# Minibinder mutations against a bacterial HD domain-containing protein

The target was a bacterial HD domain-containing protein.

Target sequence: MRRDTGHDFGHLWRVLKVAHRLWADEGGRWEIVAAAALCHDLVNLPKNHPERHRAADRSATAAVTLLRRAGFPEVHLDAVRHAIRAHSFSGGHPPRTLEARILRDADRLDALGAVGLARVFAVSGQLGRPLFDLEDPFCERREPDDRAYALDHFFQKLLCLEETLLTEAGRQIARRRTRLLRLYLRALREELL

Starting binder: MKTKKEIKEDLRKALREVKEEGPPNEEQEIILVMVIFLLRVGKGTTPKTIDDMFDVLYEVFDE

Backbone model:
Amino acid sequence: MRRDTGHDFGHLWRVLKVAHRLWADEGGRWEIVAAAALCHDLVNLPKNHPERHRAADRSATAAVTLLRRAGFPEVHLDAVRHAIRAHSFSGGHPPRTLEARILRDADRLDALGAVGLARVFAVSGQLGRPLFDLEDPFCERREPDDRAYALDHFFQKLLCLEETLLTEAGRQIARRRTRLLRLYLRALREELL
Amino acid sequence: MKTKKEIKEDLRKALREVKEEGPPNEEQEIILVMVIFLLRVGKGTTPKTIDDMFDVLYEVFDE
Repeated sequence: MRRDTGHDFGHLWRVLKVAHRLWADEGGRWEIVAAAALCHDLVNLPKNHPERHRAADRSATAAVTLLRRAGFPEVHLDAVRHAIRAHSFSGGHPPRTLEARILRDADRLDALGAVGLARVFAVSGQLGRPLFDLEDPFCERREPDDRAYALDHFFQKLLCLEETLLTEAGRQIARRRTRLLRLYLRALREELL
Repeated sequence: MKTKKEIKEDLRKALREVKEEGPPNEEQEIILVMVIFLLRVGKGTTPKTIDDMFDVLYEVFDE
């Protein structure tokens, strides 16, 4: 629980890498993309925190304060604030700029692919969650519940993420990463039958 | 293209500037140093630039 309030530099590294790739293909201002990507998780509230839905807003406020102290160009601070606020689905701020769309895609893409797949099982193992429901592993007769089973997270969130991407470059990456998840599920189904 | 040694020295310079202004905590200090560095590199930033920055970051903050 306390570790959920700390900073995950591995996540920042991967998000920045993807955000840089999306920026290179899509455009926008690198200074806004880089600052927003590095600052987007400044406030990290635990998943069960009653105000977790406000983490992005609080991160945006903290980012503006921090960046202003460092002499970040004042003309770009509103765009950074917006990108950070808009990256969270639960925050209710539609991404209205290219930089905000890039950050949101980069952040969501970190949940997909080989690293995201591995983290589903690593986190579930730390929490003592079983891998899947022995009676219905693939949620064919029940609603997915990723608090109960690790594999349910695929159906509850990961397989839905591709449809939420906003940039063409992001959609291309998401298609490849989603294919990996589907391949894994197909292989698992064969092993369990 | 900057070498890891040059990146490390740039990060150390940025860290000294950030410490003189008194950032709120160590995590924010690290993030701000990275922002300053990437802004100074600008559009010349490459995937290797990002990888090298993160690779040497630990060494800069352990001093």

All structures and binding effects here were computed, and none was tested experimentally.

## Glu27Leu, Leu39Met and Ile50Ser

The binder mutant carrying Glu27Leu, Leu39Met and Ile50Ser looked far worse in the predictions than its parent sequence, the starting design. Glu27 had hydrogen-bonded to the backbone of target His7, Leu39 had rested against target Glu31 and Phe72, and Ile50 against target Leu16, Lys17 and His20. The mutant could not be placed reliably, and no single mutation could be blamed.

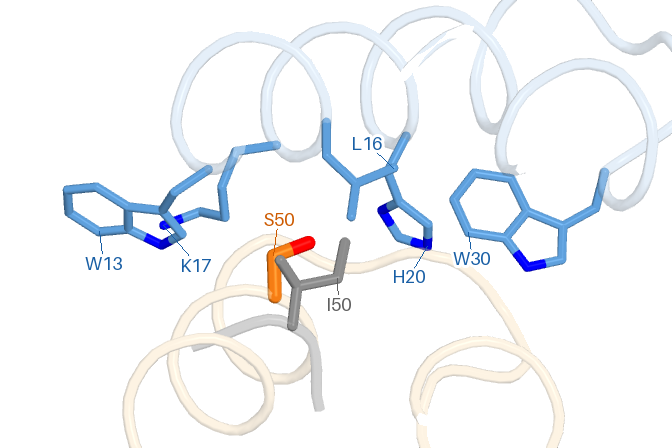
Ile50Ser overlaid on the parent's pose near target Leu16, Lys17 and His20, with the old side chain gray, the new one orange and target residues blue. Dashes in these pictures mark polar contacts in a single prediction; the text counts only contacts that most of the models share.

## Ile36Leu

With Ile36Leu in place, binding was expected to stay about level, and the parent sequence was kept. This second-helix residue had leaned on target Ala70, which leucine only grazed, while binder Val35 picked up target Phe72. The Ala70 contact was probably peripheral.

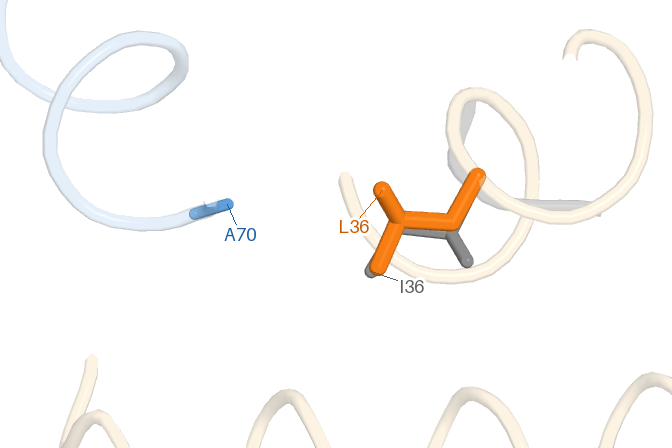
Ile36Leu beside target Ala70.

## Leu39Tyr

The Leu39Tyr mutant lost a great deal of predicted affinity and was dropped. Leucine had fitted against target Glu31 and Phe72, but the larger tyrosine gave no dependable model of the complex, leaving the cause unclear.

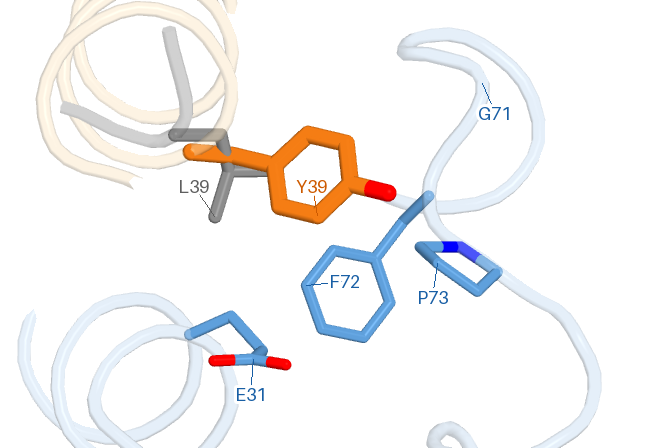
Leu39Tyr with target Glu31, Phe72 and Pro73.

## Leu39Tyr, Lys43Glu and Tyr58Phe

Together, Leu39Tyr, Lys43Glu and Tyr58Phe seemed to help predicted binding, and this mutant became the parent sequence. Tyr39 lay against target Glu31 and Pro73, and loop residue Glu43 touched target Trp23 as lysine had. In the third helix, Phe58 reached target Arg3 and Phe9, where tyrosine had made no steady contact. Binder Glu26 also formed a salt bridge with target Arg3.

Since Leu39Tyr alone had fared badly, one or both companion mutations apparently made the difference.

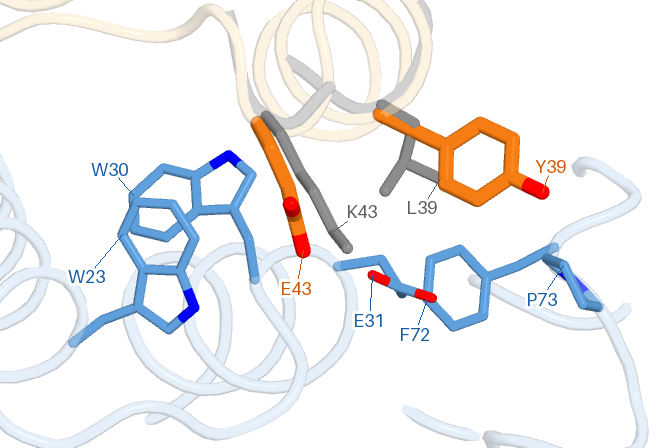
Leu39Tyr and Lys43Glu near target Trp23, Glu31 and Pro73.

## Glu27Lys

For Glu27Lys, the computed verdict was a gain, making it the new parent sequence. Glutamate, early in the second helix, had hydrogen-bonded to target His7. Lysine instead formed a salt bridge with target Asp8, hydrogen-bonded to the backbone of target Asp41 and lay against target Phe9. A long, positive side chain plausibly suited this acidic neighborhood. Binder Glu29 also paired with target Arg69.

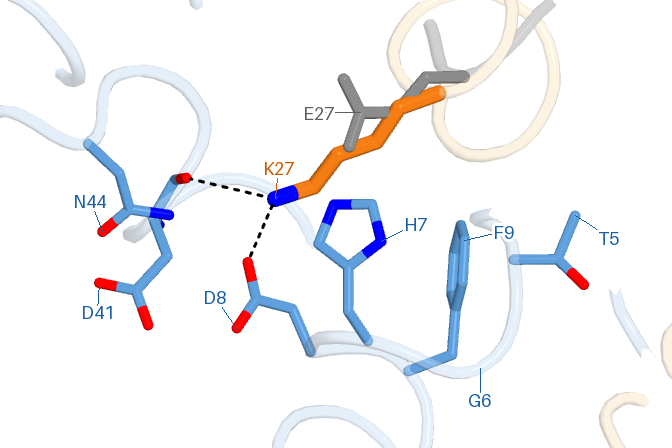
Glu27Lys among target His7, Asp8, Phe9 and Asp41.

## Gly42Asn, Phe54Tyr and Glu63Arg

With Gly42Asn, Phe54Tyr and Glu63Arg, the binder was predicted to bind far less tightly, so the parent sequence stayed. Gly42 had made a backbone hydrogen bond to target Trp30, Phe54 had nestled against target Phe9, Leu12 and Trp13, and Glu63 had lacked a steady partner. No trustworthy pose emerged. Losing glycine's flexibility or burying a hydroxyl could each have been costly, but neither was tested alone.

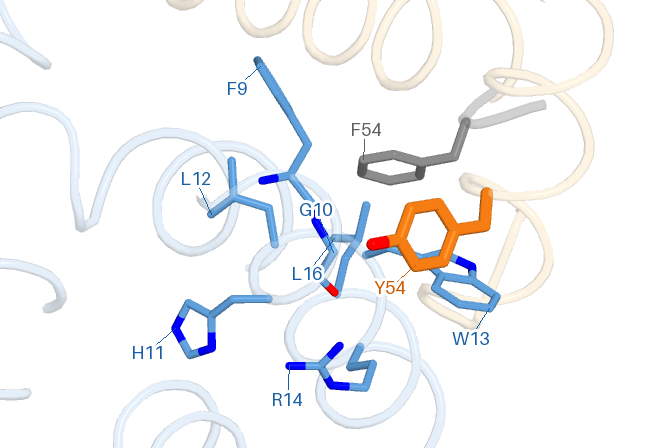
Phe54Tyr overlaid on the parent's pose near target Phe9, Leu12 and Trp13.

## Lys19Glu, Val35Ala and Ile36Val

The Lys19Glu, Val35Ala and Ile36Val mutant looked like a much worse binder in the predictions and was discarded. Lys19, in the first helix, had no lasting target contact, whereas Val35 had touched target Leu38 and Leu67, and Ile36 target Ala70. Shrinking both may have removed too much hydrophobic surface, though no reliable pose was available to check.

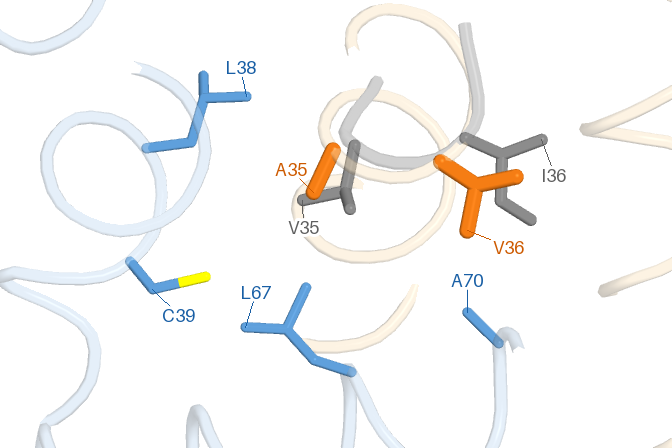
Val35Ala and Ile36Val facing target Leu38, Leu67 and Ala70.

## Lys27Asp

Once Lys27Asp was introduced, binding was expected to decrease, so lysine stayed. Aspartate hydrogen-bonded to target Thr5 and touched target His7, giving up lysine's links to target Asp8, Phe9 and Asp41. As with the original glutamate, a negative charge seemed the poorer match here.

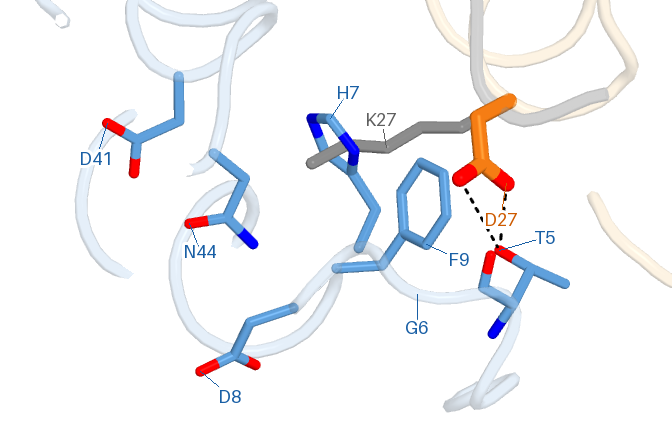
Lys27Asp near target Thr5, His7, Asp8 and Asp41.

## Thr45Met

The Thr45Met mutant suffered a large drop in predicted affinity and was set aside. In this loop, methionine still touched target His20 and Trp30 and kept the backbone hydrogen bond to His20. However, threonine's hydrogen bond to Trp30 disappeared, suggesting that its small hydroxyl-bearing side chain mattered more than added bulk.

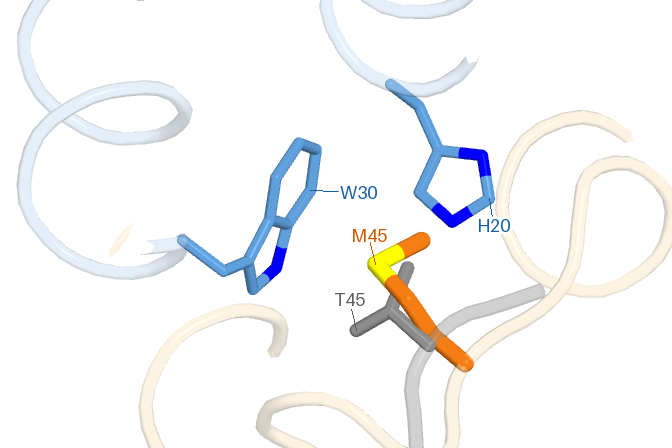
Thr45Met with target His20 and Trp30.

## Leu38Thr

Leu38Thr seemed to hurt modeled binding badly and was not kept. Binder Leu38, in the second helix, had sat against target Leu16 and Ala34. Threonine only skimmed these and target Trp30 and Leu38, probably being too short and polar to fill the hydrophobic space.

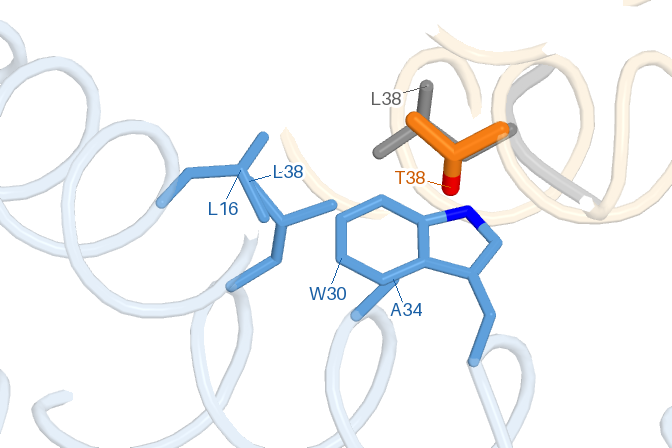
Binder Leu38Thr amid target Leu16, Trp30, Ala34 and Leu38.

## Glu29Ala, Leu57Phe and Asp62Gly

For Glu29Ala, Leu57Phe and Asp62Gly, the computed verdict was roughly neutral, leaving the parent sequence in place. Alanine lost the salt bridge to target Arg69, Phe57 touched target Phe9 as leucine had, and position 62 had no steady partner either way. The salt bridge looked dispensable, unless another mutation offset its loss.

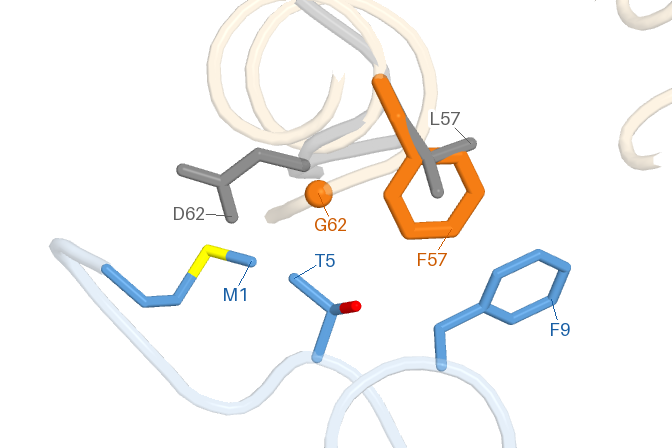
Leu57Phe and Asp62Gly with target Met1, Thr5 and Phe9.

## Pro47Glu

With Pro47Glu, the binder was predicted to bind about as tightly, and proline was retained. At the start of the third helix, proline had rested on target His20, which glutamate hardly reached. That contact apparently contributed little.

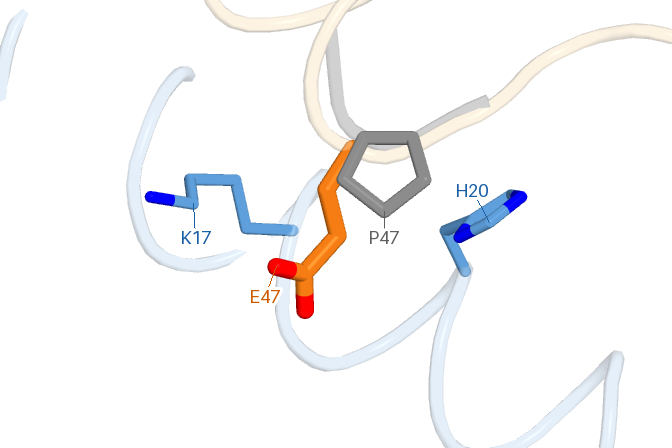
Pro47Glu near target Lys17 and His20.

## Lys27His, Tyr39Val and Ile50Trp

The Lys27His, Tyr39Val and Ile50Trp mutant looked far worse than the parent sequence in the predictions and was dropped. His27 only brushed target Asp8, with no salt bridge. Val39 touched target Gly71 and Phe72 but lost Glu31 and Pro73. Trp50 kept target His20 and Trp30 but lost Leu16 and Lys17. The whole binder shifted, possibly to accommodate tryptophan, although the mutations' effects could not be separated.

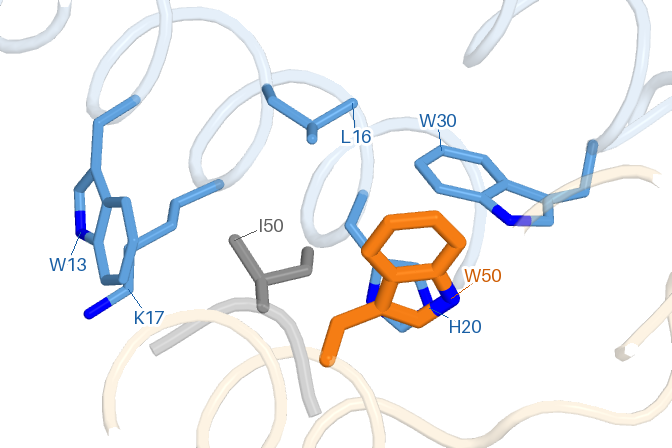
Ile50Trp with target Leu16, Lys17, His20 and Trp30.

## Tyr39Phe

With Tyr39Phe, binding was expected to decrease sharply, so tyrosine stayed. Removing the hydroxyl left the ring touching target Pro73 but no longer Glu31 or Phe72. A polar group may have helped seat an aromatic ring beside the acidic Glu31, but no hydrogen bond was seen, and the contacts did not fully explain the drop.

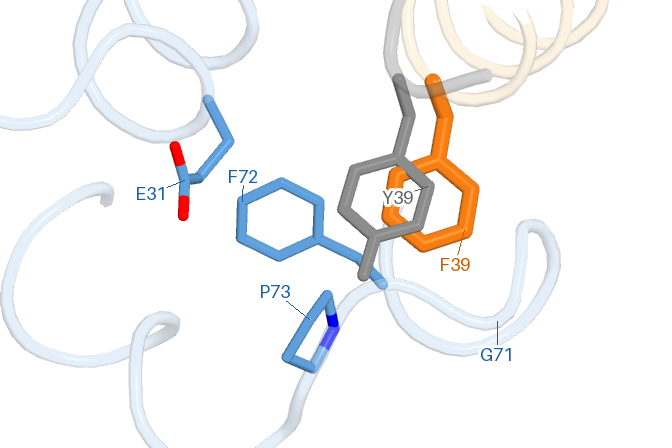
Tyr39Phe beside target Glu31, Phe72 and Pro73.

## Asp51Tyr

The Asp51Tyr mutant lost much of its predicted affinity and was not carried forward. In the third helix, aspartate had formed a salt bridge with target Lys17 and a hydrogen bond with target Trp13. Tyrosine merely leaned on Trp13, which probably could not compensate for those polar interactions.

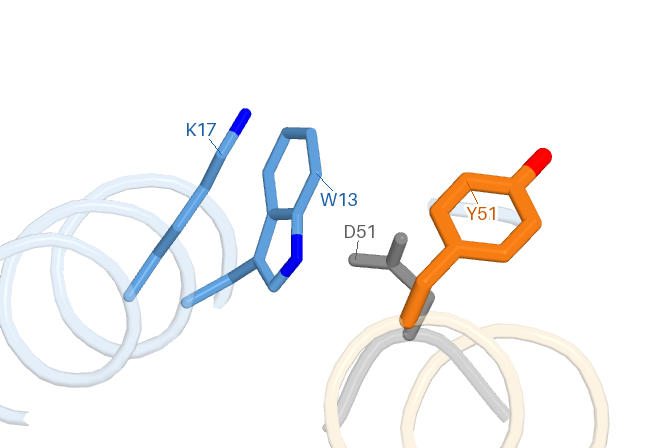
Asp51Tyr with target Trp13 and Lys17.

## Glu26Leu, Glu29Asp and Ile50Val

Together, Glu26Leu, Glu29Asp and Ile50Val seemed to do little to predicted binding, and the parent sequence stayed. Leu26 reached target Met1, whereas glutamate had no steady contact in this parent. The shorter Asp29 lost the salt bridge to target Arg69. Val50 gave up target Lys17, His20 and Trp30 but kept Leu16, perhaps the contact that mattered most there.

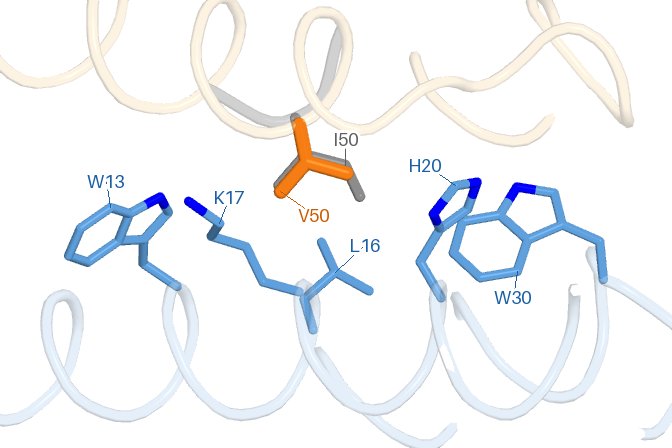
Ile50Val near target Leu16, Lys17, His20 and Trp30.

## Ile36Met, Leu38Met and Tyr39His

For Ile36Met, Leu38Met and Tyr39His, the computed verdict was about neutral, so none was adopted. Met36 still touched target Ala70, and Met38 exchanged target Leu16 and Ala34 for target Leu38, remaining a sizable hydrophobic filler. His39 kept only target Pro73, just as phenylalanine had, so those contacts could not explain the different outcome. Histidine's polarity or the accompanying methionines may have compensated.

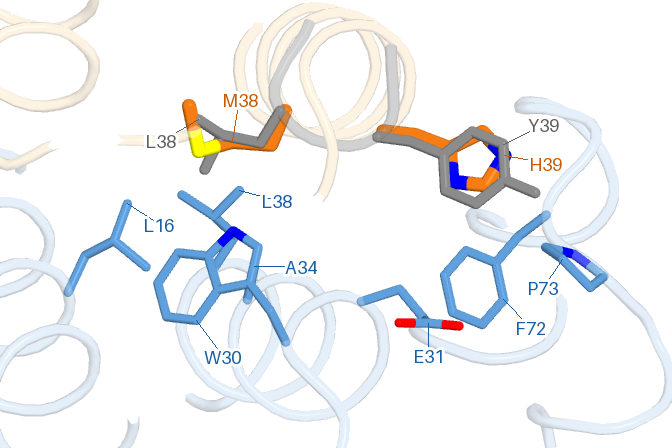
Binder Leu38Met and Tyr39His with target Leu16, Ala34, Leu38 and Pro73.

## What the predictions favor

The best design carried Glu27Lys, Leu39Tyr, Lys43Glu and Tyr58Phe. It was predicted to bind far better than the start, with a confidently modeled interface.

Final binder: MKTKKEIKEDLRKALREVKEEGPPNEKQEIILVMVIFLYRVGEGTTPKTIDDMFDVLFEVFDE

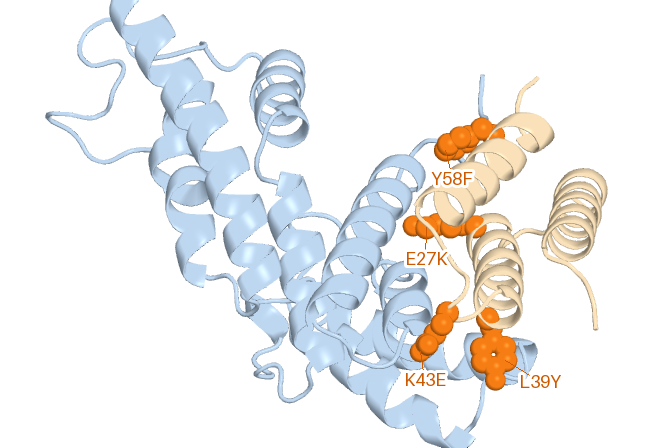
The final complex, with the target pale blue, the binder pale orange and side chains differing from the start as orange spheres.

The predictions favored a hydrophobic face on the binder's second helix, formed by Ile31, Leu32, Met34, Val35 and Leu38, with leucine or perhaps methionine at 38. In the third helix, binder Phe54, Leu57 and Phe58 gathered around target Phe9, and position 50 appeared to suit a branched aliphatic residue reaching target Leu16.

Around this core, the models preferred binder Lys27 for target Asp8, Thr45 for target Trp30, and Asp51 for target Lys17 and Trp13. Binder Tyr39 was favorable only in the background containing Glu43 and Phe58. Binder positions 29, 36 and 47 looked more forgiving.

The predictions argued against an acid at binder position 27, a short polar residue at 38, phenylalanine at 39, and bulky replacements that sacrificed the polar bonds at 45 or 51.